Interviewer: How does a small protein grip a surface where oily and aromatic side chains sit among charged groups and polar loops? That is the problem at this site on a bacterial DinB family protein.

The target sequence is: MNTADVAETLATLFRELVHGAPEDGAFVLNRGDHGILASLDRLSADEASLTHDGGASVAAHVEHVYYGLSLMNRWAAGENPFLDANWATAWQRGTVTDTEWAERRATLRDACMQWLGTIGVPRDVNRLEMNGIFGSVAHMAYHIGAMRQIDRRLKGPSAND

The starting design, an 84-residue minibinder, is: HIKFDSDDEKFDFLVEKAGEFTEKYYNDNSQGTQNLIKAAIAEMSEDTAEDFAMLLSFKTQAEDDPKIAAALQQLIDLIAEVLS

In silico complex, binder last:
Amino acid sequence: MNTADVAETLATLFRELVHGAPEDGAFVLNRGDHGILASLDRLSADEASLTHDGGASVAAHVEHVYYGLSLMNRWAAGENPFLDANWATAWQRGTVTDTEWAERRATLRDACMQWLGTIGVPRDVNRLEMNGIFGSVAHMAYHIGAMRQIDRRLKGPSAND
Amino acid sequence: HIKFDSDDEKFDFLVEKAGEFTEKYYNDNSQGTQNLIKAAIAEMSEDTAEDFAMLLSFKTQAEDDPKIAAALQQLIDLIAEVLS
Repeated sequence: MNTADVAETLATLFRELVHGAPEDGAFVLNRGDHGILASLDRLSADEASLTHDGGASVAAHVEHVYYGLSLMNRWAAGENPFLDANWATAWQRGTVTDTEWAERRATLRDACMQWLGTIGVPRDVNRLEMNGIFGSVAHMAYHIGAMRQIDRRLKGPSAND
Repeated sequence: HIKFDSDDEKFDFLVEKAGEFTEKYYNDNSQGTQNLIKAAIAEMSEDTAEDFAMLLSFKTQAEDDPKIAAALQQLIDLIAEVLS
């Protein structure tokens, strides 16, 4: 397995998670799934802000996912962002207004597009950096699953929808 | 500074220290414990300590327990202190 094949595979999986399953088949999501970005567009700010049983809201999950991608994007741009990372703030913004929700979705989309363009380009990395890159794709999938358990409206259509 | 024969050896060392230091700080967050952890971090090269912060950030990202996440974040902050 070479570096170019790894980069192309990672981009394929990440693109599916954010933009949806391709017509000719998917590796993670069901056929017809439009991915997380389109799914989030189906929620109002009030729905994205709902919590239950002490769990995080969808808006909080989106902020958390965005923060992780923002660190990876800064790292890929040549920064060392991990020394000043503060993960506590990523969970504290779980209630959003209409304007904040629209902005948060747009900000997530921009970070996803930037990261997709980054991981699709082969590069030499050490094992820890590879864990970060692979982990970013797994982290997106994990939180898509978590958000879909919070609100079923985020689920992609089945083949019958 | 601590030296490694391979990238895999460094990675395994950092994973082990992440677990060890998180448990130690979680059980005793005194300044004395923090100073012992900082002394151990100072034995790492600058590049190794930077990798440690990166690894801890990935672990913090994945952590649902707020007390454990806070311990991981404190370790990142201690690395930043040592490297400042």

Designer: Binder helix 3 lies against target F82, W87 and L128, helix 1 meets target R127, and helix 4 reaches target L83. All structures and outcomes here are computed predictions rather than measurements, and real binding may differ.

Interviewer: If the binder acquires D51->V, which way does binding move?

Designer: Sharply downward, the prediction says. In helix 3, D51 rests against target L128. With valine, the binder cannot be placed reliably, so contacts offer no explanation.

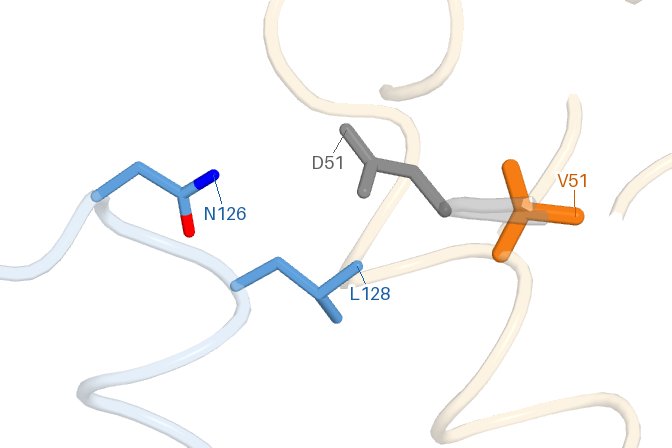
D51->V laid onto the earlier design's pose, with the old side chain gray, the new one orange, and target N126 and L128 blue. The close-ups each come from a single predicted structure, whose polar contacts are dashed; the discussion ignores those that don't recur across predictions.

Interviewer: What is your verdict on I76->W?

Designer: Unfavourable; predicted binding falls. In helix 4, isoleucine touches target L83. Tryptophan instead meets target F82, A85 and W87, hydrogen bonding to the F82 backbone. A wider reach need not mean a better fit.

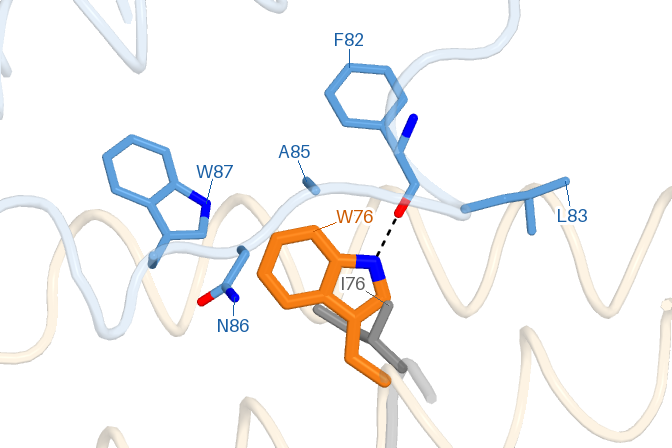
I76->W beside target F82, L83, A85 and W87.

Interviewer: With E50->Q, does the binder hold on any differently?

Designer: Yes, it is predicted to hold better, and this becomes the current lead. The helix 3 glutamate only grazes target N80, whereas glutamine settles against it, and binder I79 gains contact with target L83. A neutral amide may suit that loop better than a charge.

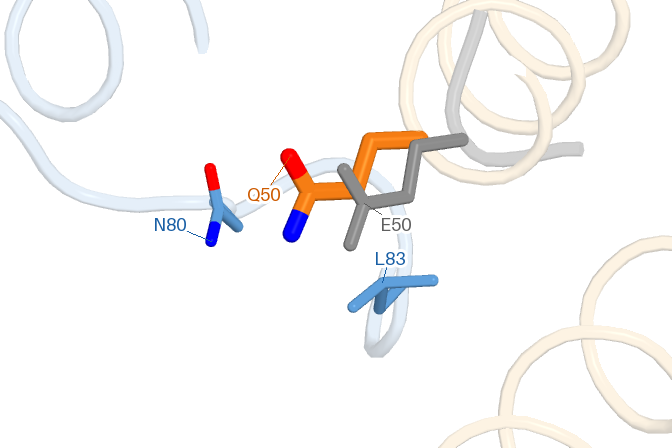
E50->Q beside target N80 and L83.

Interviewer: Where does T60->A send binding?

Designer: Upward, in the model, so it joins Q50 in the current lead. Both side chains touch target W87, but the smaller alanine may let helix 3 sit closer, since binder Q61 gains a backbone hydrogen bond to target H64.

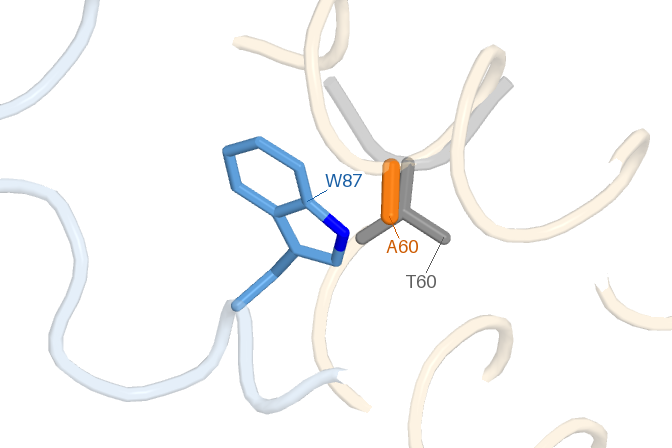
T60->A beside target W87.

Interviewer: How do you judge Q61->H?

Designer: Unfavourably; binding is expected to drop. Glutamine lies against target W87 and H139, its backbone bonded to H64. Histidine keeps W87 and hydrogen bonds to both target histidines, but other contacts lapse, including binder F58 with target M72 and binder A60 with target W87. The ring may nudge helix 3 out of position.

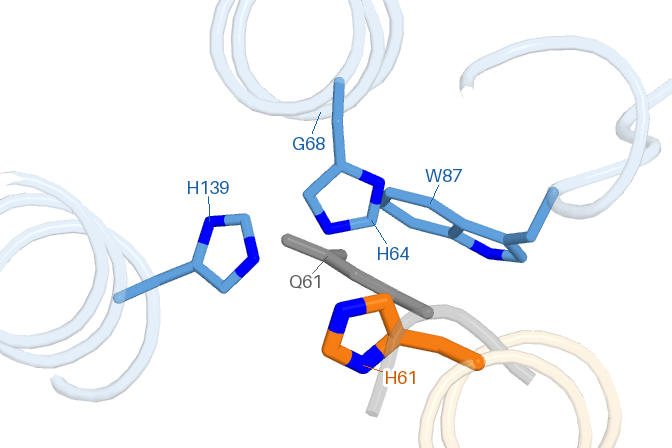
Q61->H among target H64, G68, W87 and H139.

Interviewer: Does L55->V + A80->R alter the grip?

Designer: Yes, the modelled grip loosens. In helix 3, valine keeps leucine's contact with target L128. In helix 4, where alanine skims target L83, arginine bonds to that residue's backbone and forms a salt bridge with target D84. However, binder D7 and D51 lose their links to target N126. Neither change can be blamed alone.

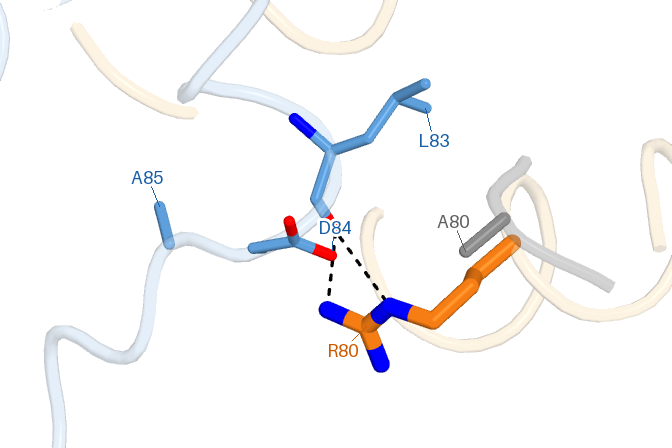
A80->R beside target L83, D84 and A85.

Interviewer: Suppose the current lead takes G19->A. Which way does binding go?

Designer: Probably nowhere; the prediction is flat, and the lead stays. Neither residue makes lasting contact with the target from this spot in helix 1.

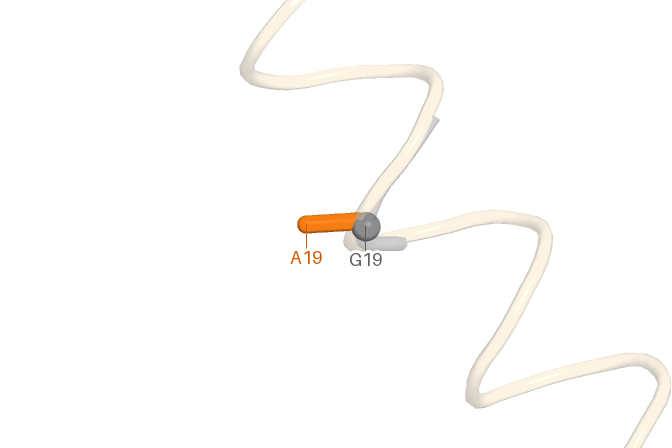
G19->A, with no target residue near enough to draw.

Interviewer: What verdict does D7->R get?

Designer: Unfavourable; computed binding declines. In helix 1, aspartate touches target N126 and hydrogen bonds to the R127 backbone. Arginine merely brushes target V125, and binder D12 loses its salt bridge to target R127. A positive charge probably sits poorly near that arginine.

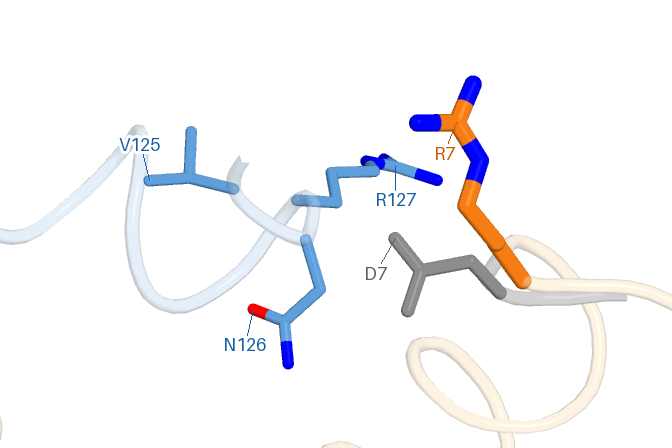
D7->R beside target V125, N126 and R127.

Interviewer: If we swap in A60->K, is the hold different?

Designer: Yes, it is predicted to be far weaker. Alanine nestles against target W87, while lysine finds no stable partner. Binder Q61 loses its bond to target H64, and binder A53 and F58 part from target F82 and L128, respectively. The long, charged chain seems to unseat helix 3.

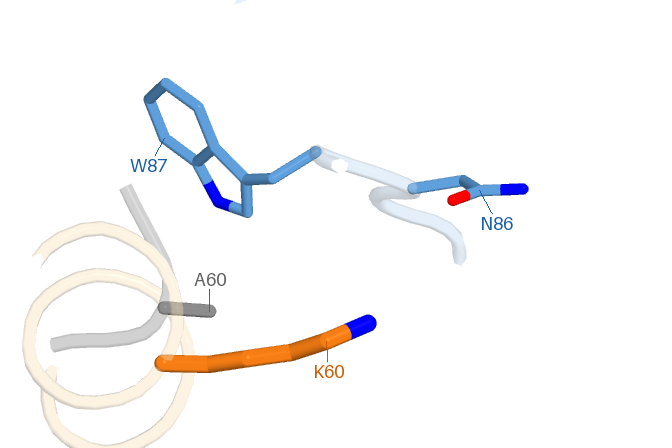
A60->K beside target N86 and W87.

Interviewer: In which direction does A53->I move binding?

Designer: Steeply downward, by prediction. Like alanine, isoleucine touches target F82 and L83 from helix 3, but binder Q50 leaves target N80, and binder I76 and I79 leave target L83. The extra bulk plausibly props the surfaces apart.

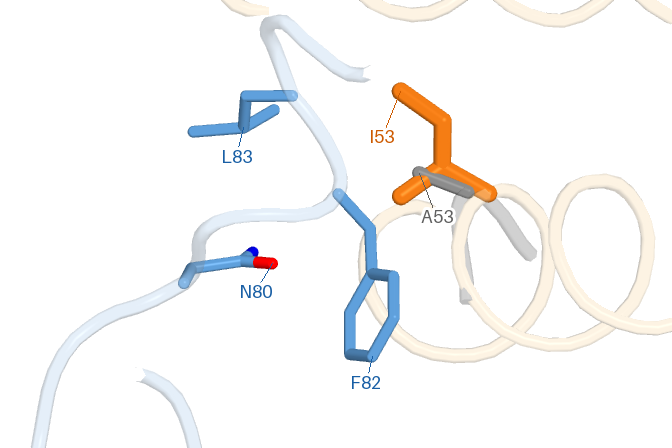
A53->I beside target N80, F82 and L83.

Interviewer: Your assessment of D51->W?

Designer: Unfavourable; expected binding falls. In the current lead, D51 hydrogen bonds to target N126, despite the like charge of target E129 nearby. Tryptophan touches target N126 and L128 without that bond, and binder D7 and D12 lose their links to target R127. Taken with the valine variant, this suggests a need for a small polar group.

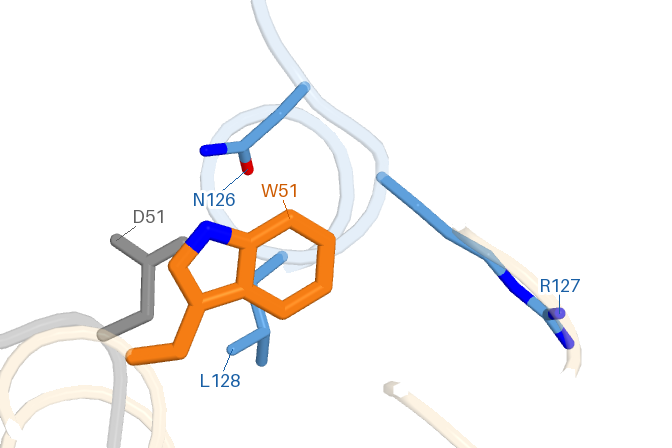
D51->W beside target N126, R127 and L128.

Interviewer: Does the A60->T + I76->M variant hold differently?

Designer: Not really; it is predicted to hold much as before, so neither change is kept. Threonine still touches target W87, while methionine gives up target L83 and only grazes F82 and A85. Restoring threonine undoes an earlier gain, so methionine may compensate, but the contacts don't show how.

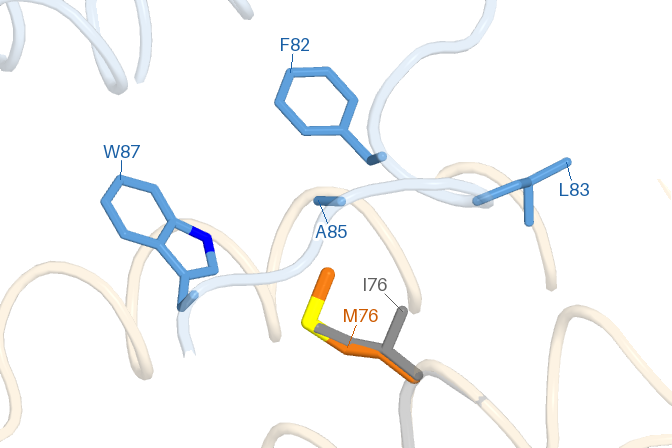
I76->M beside target F82, L83, A85 and W87.

Interviewer: Where would binding go with D8->Q?

Designer: It stays level in the model, and the lead keeps D8. This helix 1 salt bridge to target R127 becomes a hydrogen bond, and binder D7 and D12 lose their bonds to the same residue. Apparently those particular links are not essential.

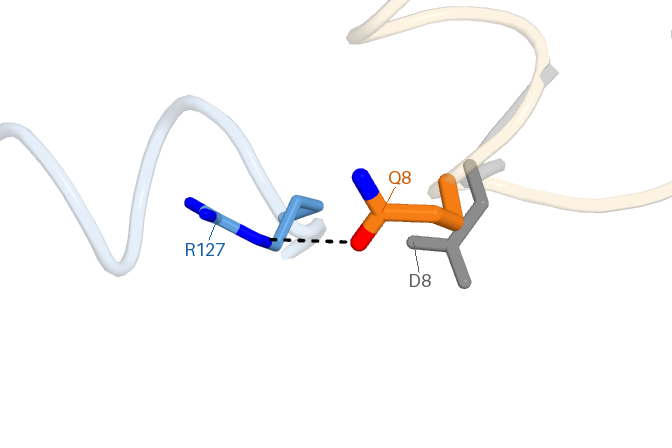
D8->Q beside target R127.

Interviewer: How do you rate Q61->Y?

Designer: Unfavourably; predicted binding weakens. Tyrosine keeps glutamine's contacts and also presses against target H64 and G68, so the contacts don't explain the drop. Still, both rings tried here fare worse than the flexible amide.

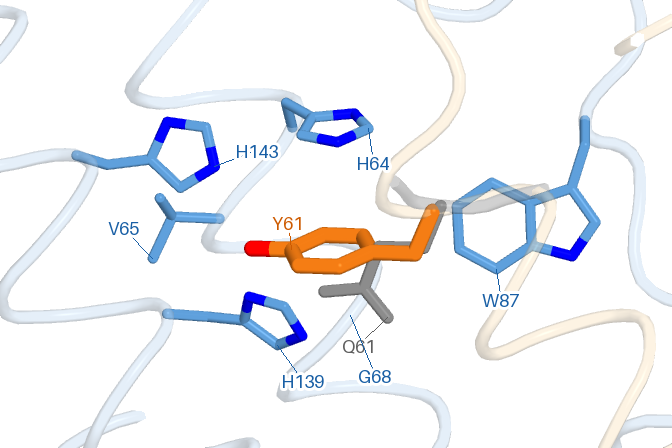
Q61->Y among target H64, G68, W87 and H139.

Interviewer: Is the grip any different with F11->Q?

Designer: Yes, it is expected to slacken. From helix 1, phenylalanine covers target R127 and L128. Glutamine keeps R127 and hydrogen bonds to target N131, but leaves L128, and binder D12 loses its salt bridge. The polar bond probably cannot replace the burial of an oily surface.

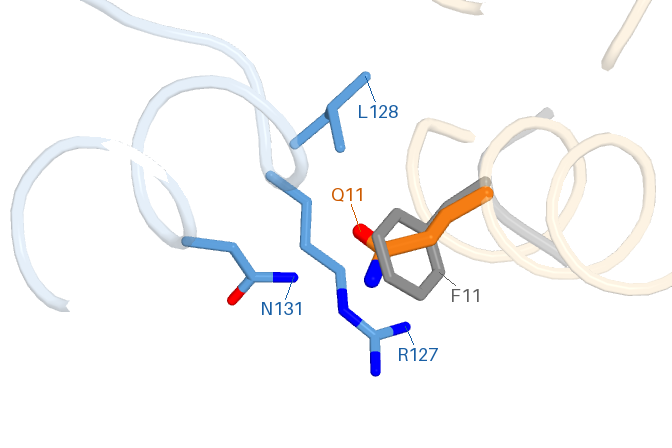
F11->Q beside target R127, L128 and N131.

Interviewer: Which way does K10->R + I79->T take binding?

Designer: Upward, in the prediction, and both enter the current lead. In helix 1, arginine only skims target N126, as lysine does. In helix 4, threonine largely releases target L83, which also leaves binder I76 and meets binder A80. That shift may help, but neither change is isolated.

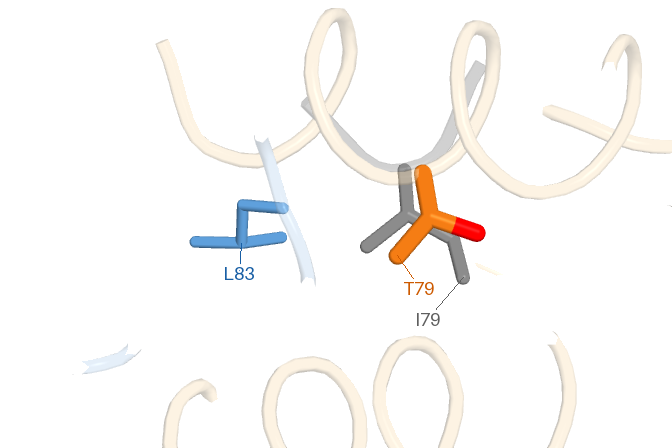
I79->T beside target L83.

Interviewer: What is the verdict on F58->V?

Designer: Unfavourable; modelled binding goes down. Phenylalanine reaches from helix 3 into a pocket of target M72, F82, L128 and G132. Valine makes no lasting contact, presumably being too short, although binder M54 now touches target M72.

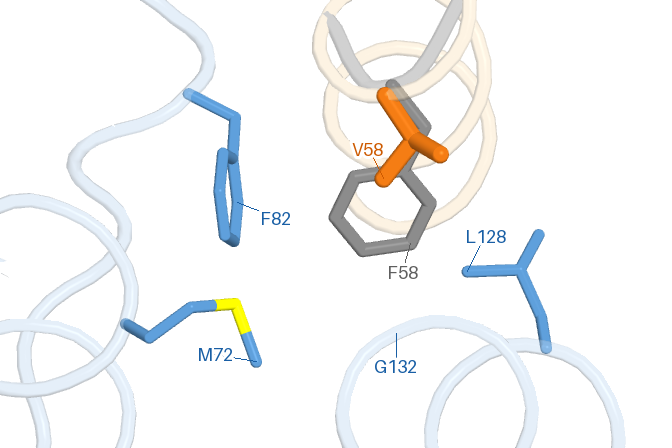
F58->V among target M72, F82, L128 and G132.

Interviewer: Does the binder's own L83->V affect its hold?

Designer: Not really; the computed hold is about the same, and leucine stays. Either side chain meets target L83 from the end of helix 4, suggesting some tolerance for size.

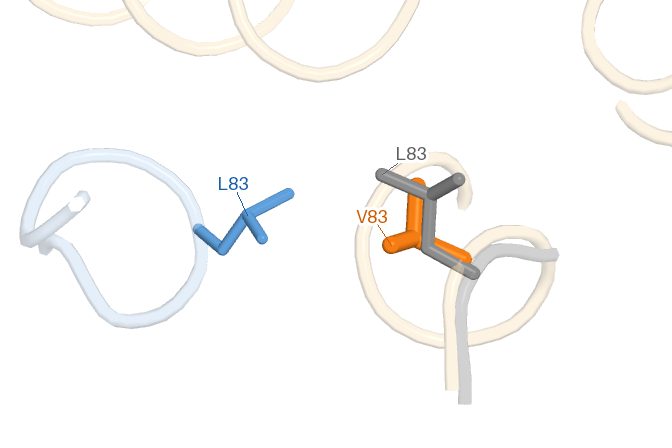
Binder L83->V beside target L83.

Interviewer: Which design comes out best overall?

Designer: The one carrying K10->R + E50->Q + T60->A + I79->T. It is predicted to bind far better than the start, with a confidently modelled interface.

Its sequence is: HIKFDSDDERFDFLVEKAGEFTEKYYNDNSQGTQNLIKAAIAEMSEDTAQDFAMLLSFKAQAEDDPKIAAALQQLIDLTAEVLS

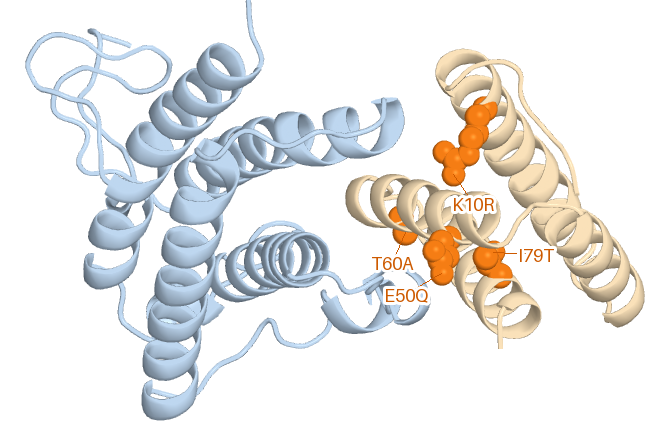
The whole final complex, with the target pale blue, the binder pale orange, and side chains that differ from the start as orange spheres.

Interviewer: So what does this target want from a binder?

Designer: The predictions favour large hydrophobic side chains over target F82 and L128. Binder F11 and F58 each beat a smaller replacement, and M54 shares that patch, though no variant probes it. They favour alanine where helix 3 runs close to the target, at binder positions 53 and 60. Around the edge, they prefer glutamine at binder 50 and 61, and aspartate at binder 7 and 51, near target N126. Binder positions 8, 19 and 83 tolerate the modest changes tried, and R10 with T79 helps as a pair.

Above all, the predictions argue against bulk at binder 53, a long charged chain at 60 and hydrophobic residues at 51. They also disfavour arginine at binder 7 and aromatic rings at 61 or 76, even when those rings touch more of the target.